# An antibody Fv against a Methanosarcina I42-family protease inhibitor, edit by edit

The most distinctive residue of this site is a tryptophan, the only one the binder meets. It belongs to a protease inhibitor I42 family protein from Methanosarcina; proteins of this family typically block cysteine proteases. The binder is an antibody Fv, a paired VH and VL. Every structure and every outcome below was computed, not measured, so each statement about binding is a prediction.

Target sequence: MLKRPFTIQFPESPGTGFSWDIATTNGLEVMSERYVPCEEDTVDGGYRVWEIQVISCGSQRITGTCRKGNQIVSCFEISIDA

Starting design: VH: QVQLQESGPGLVKPSETLSLTCTVSGGSVDEDGSFWGWIRQPPGKGLEWIGSIFNGVITNYNPSLKSRVTISVDTSKNQFSLKMNSMTAADTAVYYCARVGQLPEGYTLNRDGLYFDYWGQGTLVTVSS VL: QSALTQPPSVSGAPGQRVAISCTGSSANTGAGLYFHWYQQLPRTAPKLLIYGNSKRPSGVPDRFSGSQSGTSASLVITGLQPEDEADYFCQSLDFSTQAIVFGTGTKVTVL

Here is the predicted structure of the unmutated complex.
């Protein structure tokens, strides 16, 4: 089982109307969420960043869905064997 | 300096399971924050990411392959492994293991900003009856 | 699956400059924020050449340079040398699938 929080990050570009939501299994706790702009001058955009704490042993999962209005435009799944 | 070496069978029958291992030397497979990946290349063609494992327990797979792929770590042998079920002729390729780097560096699982800084030599897997 | 599109081939004489483009399939969702480049010499594994759009790992000559603009990236080789004859692949993220994707590949021929 992971002893300390880890972060995950996924691209989210300003002005697109794209918005990420995540869900976790019960053995995970979302400690924080923030937007972090990319610091490169030539790169417009940034990341939605979540801090995750493992709180139970066993198989855990994070699923993410990016939407524009009602339309799903992207998704991810991360598996954790804590 | 980290070095990687793939091993496993060169021939697999259709519908069977491929099992490959990557032996890590010059580093530890279970180092905190470690990130390892598998990539394949059909003969004469481009590269396809299969999946990766972060910190030995967090797995990410190419969505087109995830239903039949498992990546795991064996700390006792300093190895990580690829298992791929239901092989077909379309899976004939050179299979590479690699170390994954990330931007920004840290205790973060990314998909954007990931790169492969050390590669094994590759092993050809042919799927044929 | 996903297409980071590269020209199939480029060529140049020794000492010349060549450029390789890498273009995502869509202006908003065709690529991630970072591009990486790999050189693959004949019958060898790929080798990291450029990461994070423009960074060179130790041991890569400064005649190789990378840049990014929007969903496109470019690799430039100046002072082209015979040993630069290889395949070159870009790599980024496909936004719609969140999968790591590689470009279609470019063969560089030194004349």
């Amino acid at each position: 089982m992971l002893k300390r929080p880890f972060t995950i990050q996924f691209p989210e570009s300003p002005g697109t109307g794209f918005s990420w939501d995540i869900a976790t299994t019960n053995g995970l706790e979302v400690m924080s969420e923030r937007y972090v702009p990319c610091e490169e001058d030539t790169v417009d955009g940034g990341y939605r960043v979540w801090e995750i704490q493992v709180i139970s042993c066993g198989s855990q999962r994070i699923t993410g869905t990016c939407r524009k209005g009602n339309q799903i435009v992207s998704c991810f799944e991360i598996s954790i064997d804590a | 300096q980290v070095q990687l070496q793939e091993s496993g069978p060169g021939l697999v029958k259709p519908s069977e399971t491929l099992s490959l291992t990557c032996t890590v030397s010059g580093g530890s497979v279970d180092e905190d924050g470690s990130f390892w990946g598998w990539i394949r290349q059909p003969p004469g063609k481009g590269l396809e990411w299969i999946g990766s494992i972060f910190n030995g327990v967090i797995t990410n797979y190419n969505p087109s392959l995830k239903s039949r792929v498992t990546i795991s770590v064996d700390t006792s042998k300093n190895q990580f492994s690829l298992k791929m079920n239901s092989m077909t002729a379309a899976d004939t390729a050179v299979y590479y293991c690699a170390r994954v780097g990330q931007l920004p560096e840290g205790y973060t699982l990314n998909r954007d900003g990931l790169y492969f800084d050390y590669w094994g030599q590759g092993t050809l897997v042919t799927v044929s009856s | 699956q996903s297409a980071l599109t590269q020209p199939p081939s480029v060529s140049g004489a020794p000492g010349q400059r060549v450029a390789i483009s890498c273009t995502g399939s869509s202006a908003n969702t065709g690529a991630g924020l970072y591009f990486h480049w790999y050189q693959q010499l004949p019958r060898t594994a790929p080798k990291l050449l450029i990461y994070g759009n423009s960074k060179r790992p130790s041991g890569v000559p400064d005649r190789f340079s990378g840049s990014q603009s929007g969903t496109s990236a470019s690799l430039v080789i100046t002072g082209l040398q015979p040993e630069d004859e290889a395949d070159y692949f870009c790599q980024s993220l496909d936004f719609s699938t969140q999968a790591i994707v590689f470009g279609t590949g470019t063969k560089v021929t030194v004349l």

Numbering runs sequentially along each chain. H: and L: mark the binder's heavy and light chains; residues without a prefix belong to the target.

The tryptophan is W20. In the starting model the light chain covered it with L:F95 and L:Q98, both from CDR-L3, and L:F95 also packed on P11, F18 and S74. The heavy chain worked along exposed strand edges. In CDR-H3, H:Y107 and H:L109 paired backbone to backbone with T7 and Q9, while in CDR-H2, H:V57 and H:T59 did the same with D81 and S79. Charged pairs sat around the rim: H:D32 with R4, H:K66 with E77 and L:K55 with E40.

**Variant 1.** The edits were H:I58V in CDR-H2 and L:L93R in CDR-L3. The pair ranked far worse than the starting design, which remained the running best. H:I58 had packed on L2, F6 and I80; the shorter valine lost F6. L:L93 had packed on P11, and the arginine held no steady contact. A plausible reason is the loss of greasy surface at both positions, though the pair cannot say which mattered more.

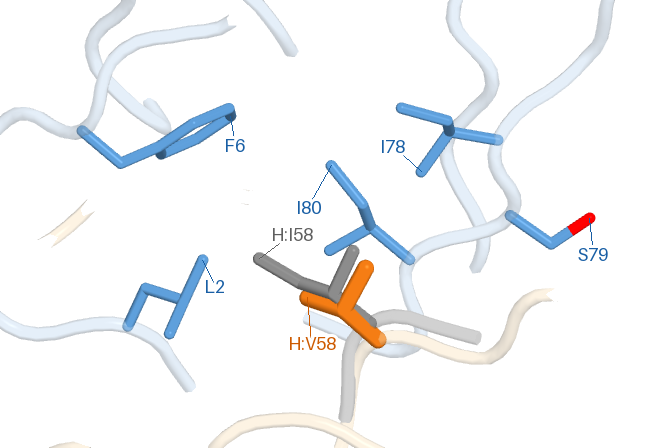
Close-up of H:I58V with target residues L2, F6, I78, S79 and I80; the old side chain is gray, the new one orange and the target blue. Only one of the repeated predictions is pictured each time, with dashes for its possible hydrogen bonds; only those that persist from model to model count as bonds in the text.

**Variant 2.** The edit was H:Y107F, in CDR-H3. It was predicted to weaken binding, and the running best stood. The tyrosine had packed on R4, P5 and F6 while its backbone paired with T7. The phenylalanine still packed on R4 and F6 but lost P5 and the backbone pairing. Only a hydroxyl had been removed, so its polarity probably helped here, although the model showed it making no steady hydrogen bond beforehand.

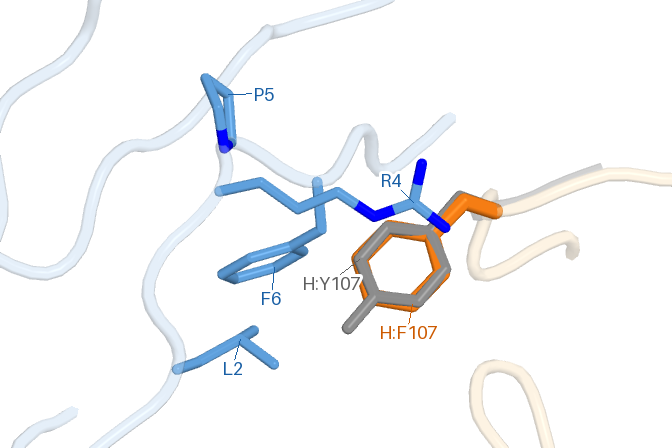
Close-up of H:Y107F with target residues L2, R4, P5 and F6.

**Variant 3.** The edits were H:N55S in CDR-H2 and L:S96N in CDR-L3. Together they came out behind in the prediction, and the running best was kept. H:N55 had packed on L2, and the smaller serine made only a faint contact there. L:S96 held S74 through its backbone, and the asparagine kept that bond. The thinner contact at L2 may have contributed, but the two edits were not separated.

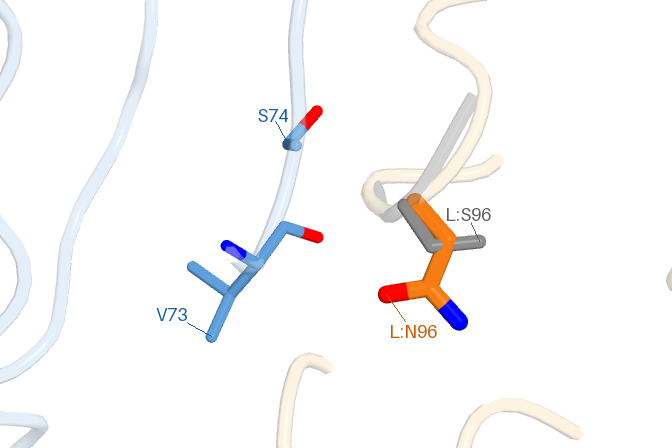
Close-up of L:S96N with target residues V73 and S74.

**Variant 4.** The edit was L:Y34W, in CDR-L1. It was disfavored by the calculation, so the running best did not change. The tyrosine had sat lightly against C38, E40 and Y47; the tryptophan gained a hydrogen bond to Y47. Across the interface, however, H:Y107 lost its backbone pairing with T7. The bulkier ring may have shifted the fit, but the local contacts alone do not explain the result.

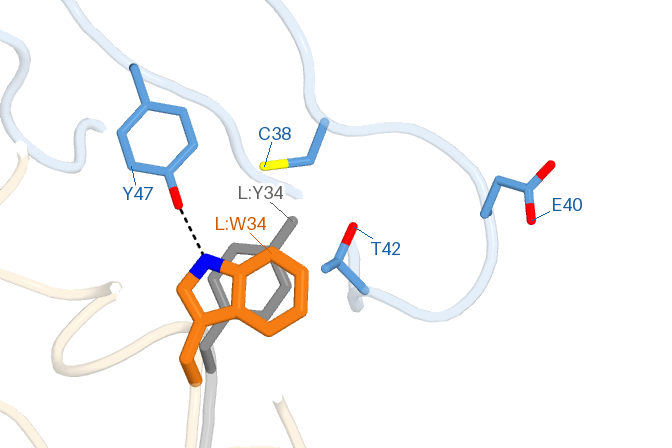
Close-up of L:Y34W with target residues C38, E40, T42 and Y47.

**Variant 5.** The edits were H:L109F and H:D112G, both in CDR-H3. The pair was far less likely to bind, by the model, and was not carried forward. H:F109 kept every contact of the leucine: packing on I8 and I78, and backbone pairing with T7 and Q9. H:D112 had packed on P11 and Y47 and hydrogen-bonded to Y47; glycine, having no side chain, gave up that bond and nearly all the packing. That loss is the clearer clue, but it does not clear the phenylalanine.

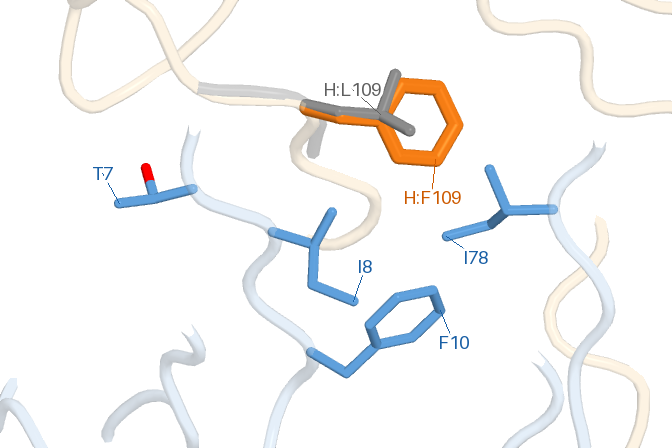
Close-up of H:L109F with target residues T7, I8, F10 and I78.

**Variant 6.** The edits were H:I58A and H:T59F, neighbors in CDR-H2. They ranked far worse, leaving the running best in place. The isoleucine's packing on L2, F6 and I80 and the threonine's backbone pairing with S79 both disappeared, since the model could not place either new residue with confidence. Alanine offers little greasy surface, a likely part of the problem; the share due to phenylalanine is unknown.

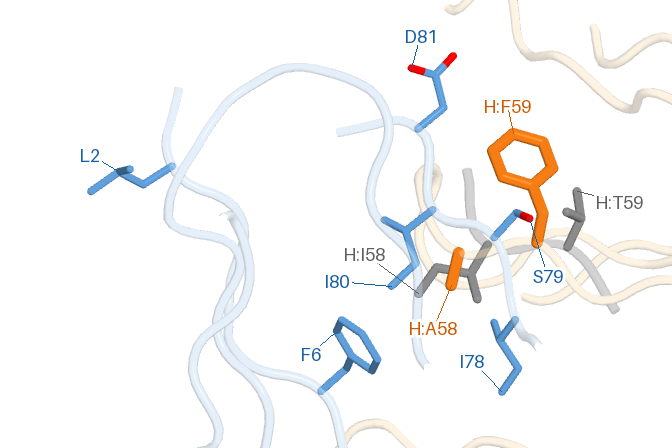
Close-up of H:I58A and H:T59F with target residues L2, F6, I78, S79, I80 and D81.

**Variant 7.** The edits were H:L109V in CDR-H3 and L:F95K in CDR-L3. The combination was predicted to weaken binding, and the running best survived. H:V109 kept its packing on I8 and its pairing with T7 but lost I78 and Q9. L:K95 kept only P11, giving up F18, W20, S74 and the backbone bond to S74. A charged, flexible lysine probably suits an aromatic pocket poorly, yet the valine may also have cost something.

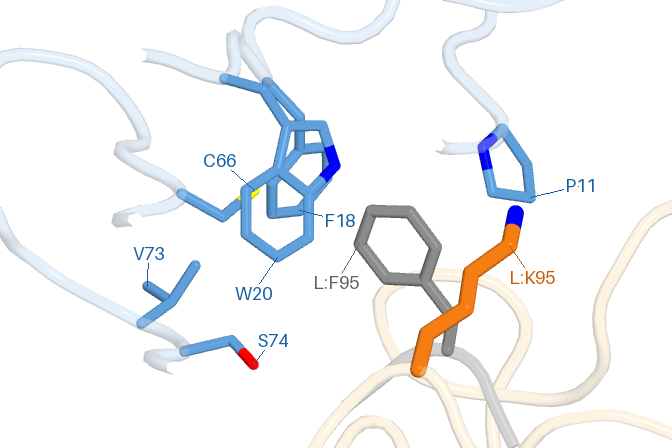
Close-up of L:F95K with target residues P11, F18, W20, C66, V73 and S74.

**Variant 8.** The edits were H:P104L in CDR-H3 and L:S96K in CDR-L3. This variant came out behind in the prediction and was set aside. Position H:104 grazed Q9 before and after, and L:K96 kept the backbone bond to S74. The one visible loss was elsewhere, where H:T108 stopped packing on T7. These contacts do not really account for the drop.

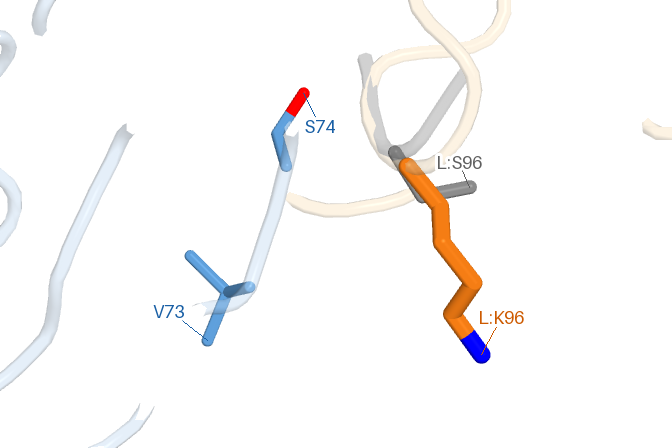
Close-up of L:S96K with target residues V73 and S74.

**Variant 9.** The edits were H:I58T in CDR-H2 and L:S96V in CDR-L3. The pair was strongly disfavored by the calculation, and the running best held. Neither new residue settled into a dependable position, so the packing on L2, F6 and I80 and the backbone bond to S74 were both lost. Threonine is smaller and more polar than isoleucine, which may explain the heavy-chain loss, but valine's part cannot be separated.

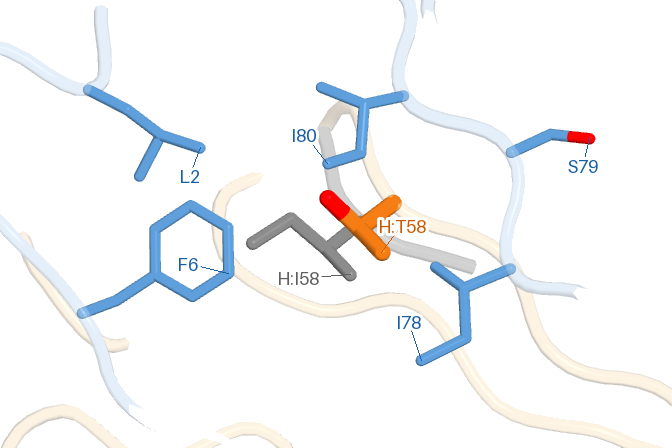
Close-up of H:I58T with target residues L2, F6, I78, S79 and I80.

**Variant 10.** The edit was H:L109I, in CDR-H3. It ranked better than the starting design and became the running best. The isoleucine kept the backbone pairing with T7 and Q9 and the packing on I8, and exchanged I78 for F6. L:Y34 also packed more firmly on C38 and Y47, while H:T108 lost its packing on T7. The side chain stayed greasy and of equal size, so the gain probably came from a changed shape.

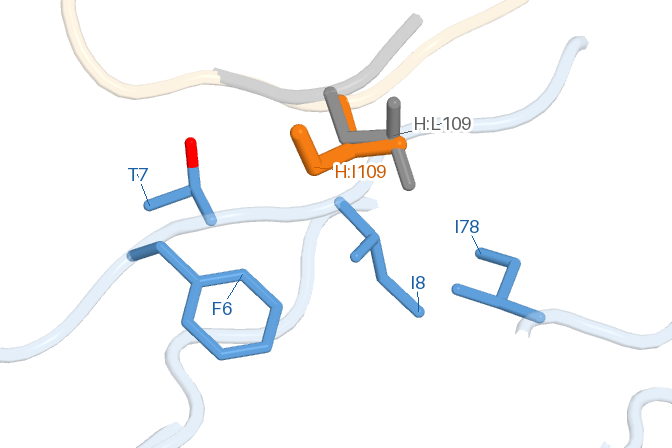
Close-up of H:L109I with target residues F6, T7, I8 and I78.

**Variant 11.** The edit was H:D32V, in CDR-H1, now made on the design carrying H:I109. It was far less likely to bind, by the model, and was dropped. The aspartate had formed a salt bridge with R4; the valine held no steady contact. Uncharged valine cannot answer an arginine's positive charge, the likely main reason. Some packing by H:D112 and L:L33 went too.

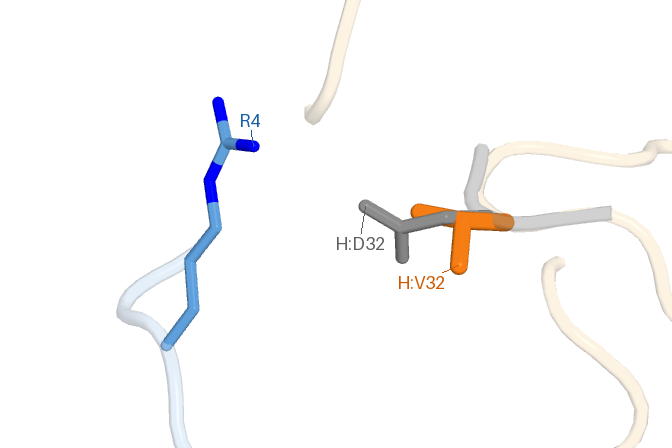
Close-up of H:D32V with target residue R4.

**Variant 12.** The edit was H:R111H, in CDR-H3. It ranked about level with the running best, which was therefore retained. The arginine had packed on F10 and its side chain had hydrogen-bonded to the backbone of E77; the histidine did neither steadily. H:N110 gained packing on Y47, which may have offset the loss.

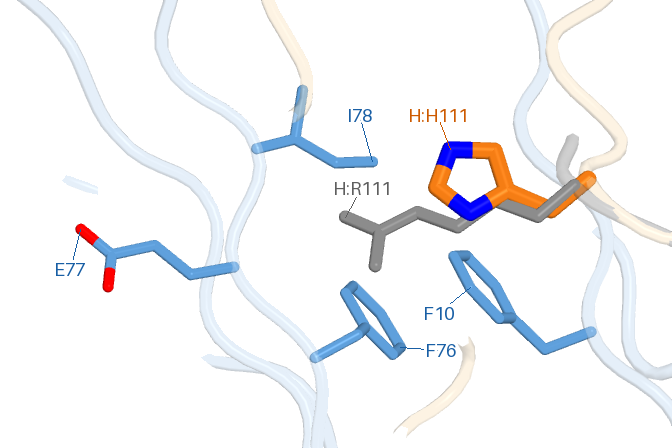
Close-up of H:R111H with target residues F10, F76, E77 and I78.

**Variant 13.** The edits were H:N55F and H:T59L, both in CDR-H2. Together they were predicted to strengthen binding, and the pair joined H:I109 in a new running best. H:F55 packed on L2, as the asparagine had. H:L59 kept the backbone pairing with S79 and added packing on it. H:Y107 gained a hydrogen bond to R4 and H:N110 packed on Y47, while H:V57 and H:I58 let go of L2 and H:I109 of I8. Added greasy surface may have helped, but neither edit can claim the gain alone.

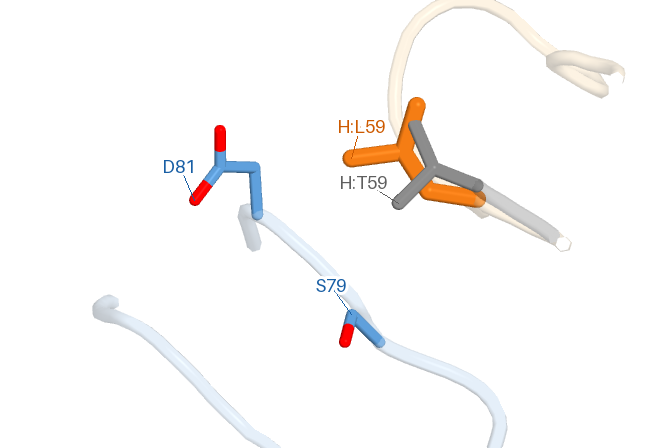
Close-up of H:T59L with target residues S79 and D81.

**Variant 14.** The edits were L:G52D in CDR-L2 and L:S96T in CDR-L3. They ranked far worse than the running best, which was unchanged. L:G52 had lightly touched E40, and the aspartate made no steady contact, perhaps because two negative charges repel. L:T96 kept its backbone bond to S74, but L:F95 lost its packing on P11 and W20. The edits were not tested apart.

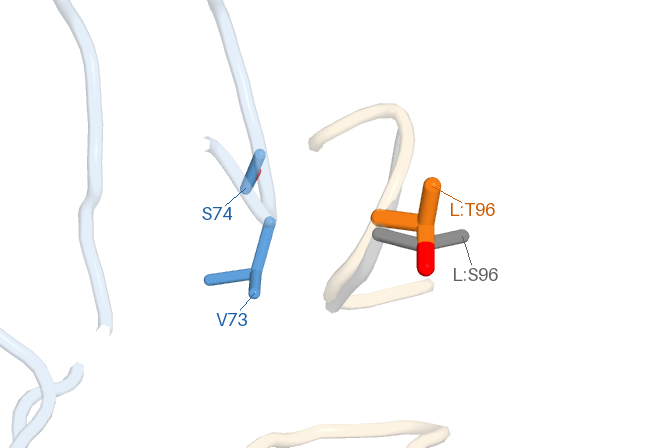
Close-up of L:S96T with target residues V73 and S74.

**Variant 15.** The edit was L:L93H, in CDR-L3. It was predicted to weaken binding greatly, and the running best was kept. The histidine still packed on P11, as the leucine had. Contacts were lost at a distance: L:L33 with C38 and G45, and H:N110 with Y47. Histidine's greater polarity may suit this spot poorly, though the contact at P11 does not show it.

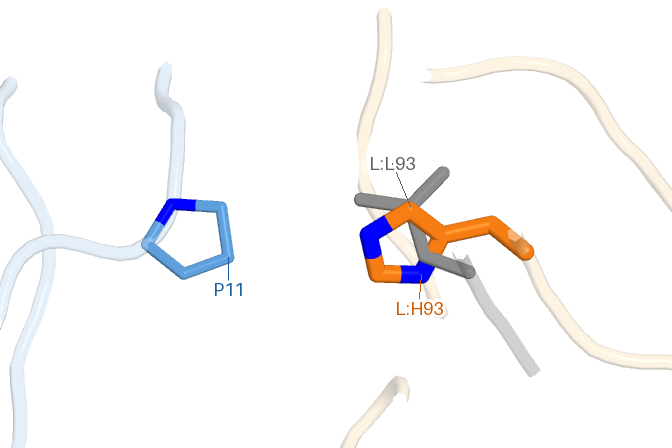
Close-up of L:L93H with target residue P11.

The overall best was therefore the design from variant 13, carrying H:N55F, H:T59L and H:L109I. It was predicted to bind far better than the starting design.

Final design: VH: QVQLQESGPGLVKPSETLSLTCTVSGGSVDEDGSFWGWIRQPPGKGLEWIGSIFFGVILNYNPSLKSRVTISVDTSKNQFSLKMNSMTAADTAVYYCARVGQLPEGYTINRDGLYFDYWGQGTLVTVSS VL: QSALTQPPSVSGAPGQRVAISCTGSSANTGAGLYFHWYQQLPRTAPKLLIYGNSKRPSGVPDRFSGSQSGTSASLVITGLQPEDEADYFCQSLDFSTQAIVFGTGTKVTVL

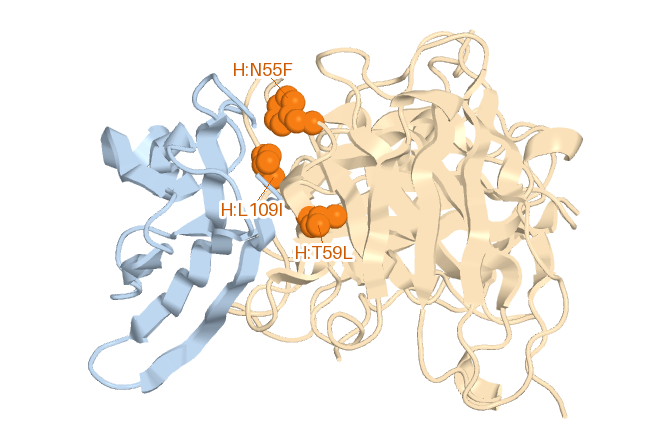
The whole final complex, with the target pale blue, the binder pale orange and the side chains that differ from the start shown as orange spheres.

**What this target wants from a binder.** The predictions favor a heavy chain that pairs with the target's strand edges and presents greasy side chains there. At H:109, isoleucine was favored over leucine; valine and phenylalanine appeared only in losing pairs. H:58 looks best left as isoleucine, since valine, alanine and threonine all fell in pairs that ranked far worse. Phenylalanine at H:55 and leucine at H:59 were favored together, their separate shares unknown.

Polar groups matter at particular places. R4 calls for a negative charge at H:32, and H:107 should keep its tyrosine. H:D112 probably earns its place beside Y47, though its loss was tested only alongside another edit. H:111 looks more tolerant, since histidine there changed little.

On the light chain, the predictions favor an aromatic residue at L:95 against W20 and its neighbors, with lysine a doubtful substitute. They favor leucine at L:93 and tyrosine at L:34. No replacement for L:S96 appeared in a winning design, but each was paired with another edit, so serine is simply the cautious choice. The things to avoid are charge in the greasy contacts, a lost partner for R4, and probably added negative charge near E40.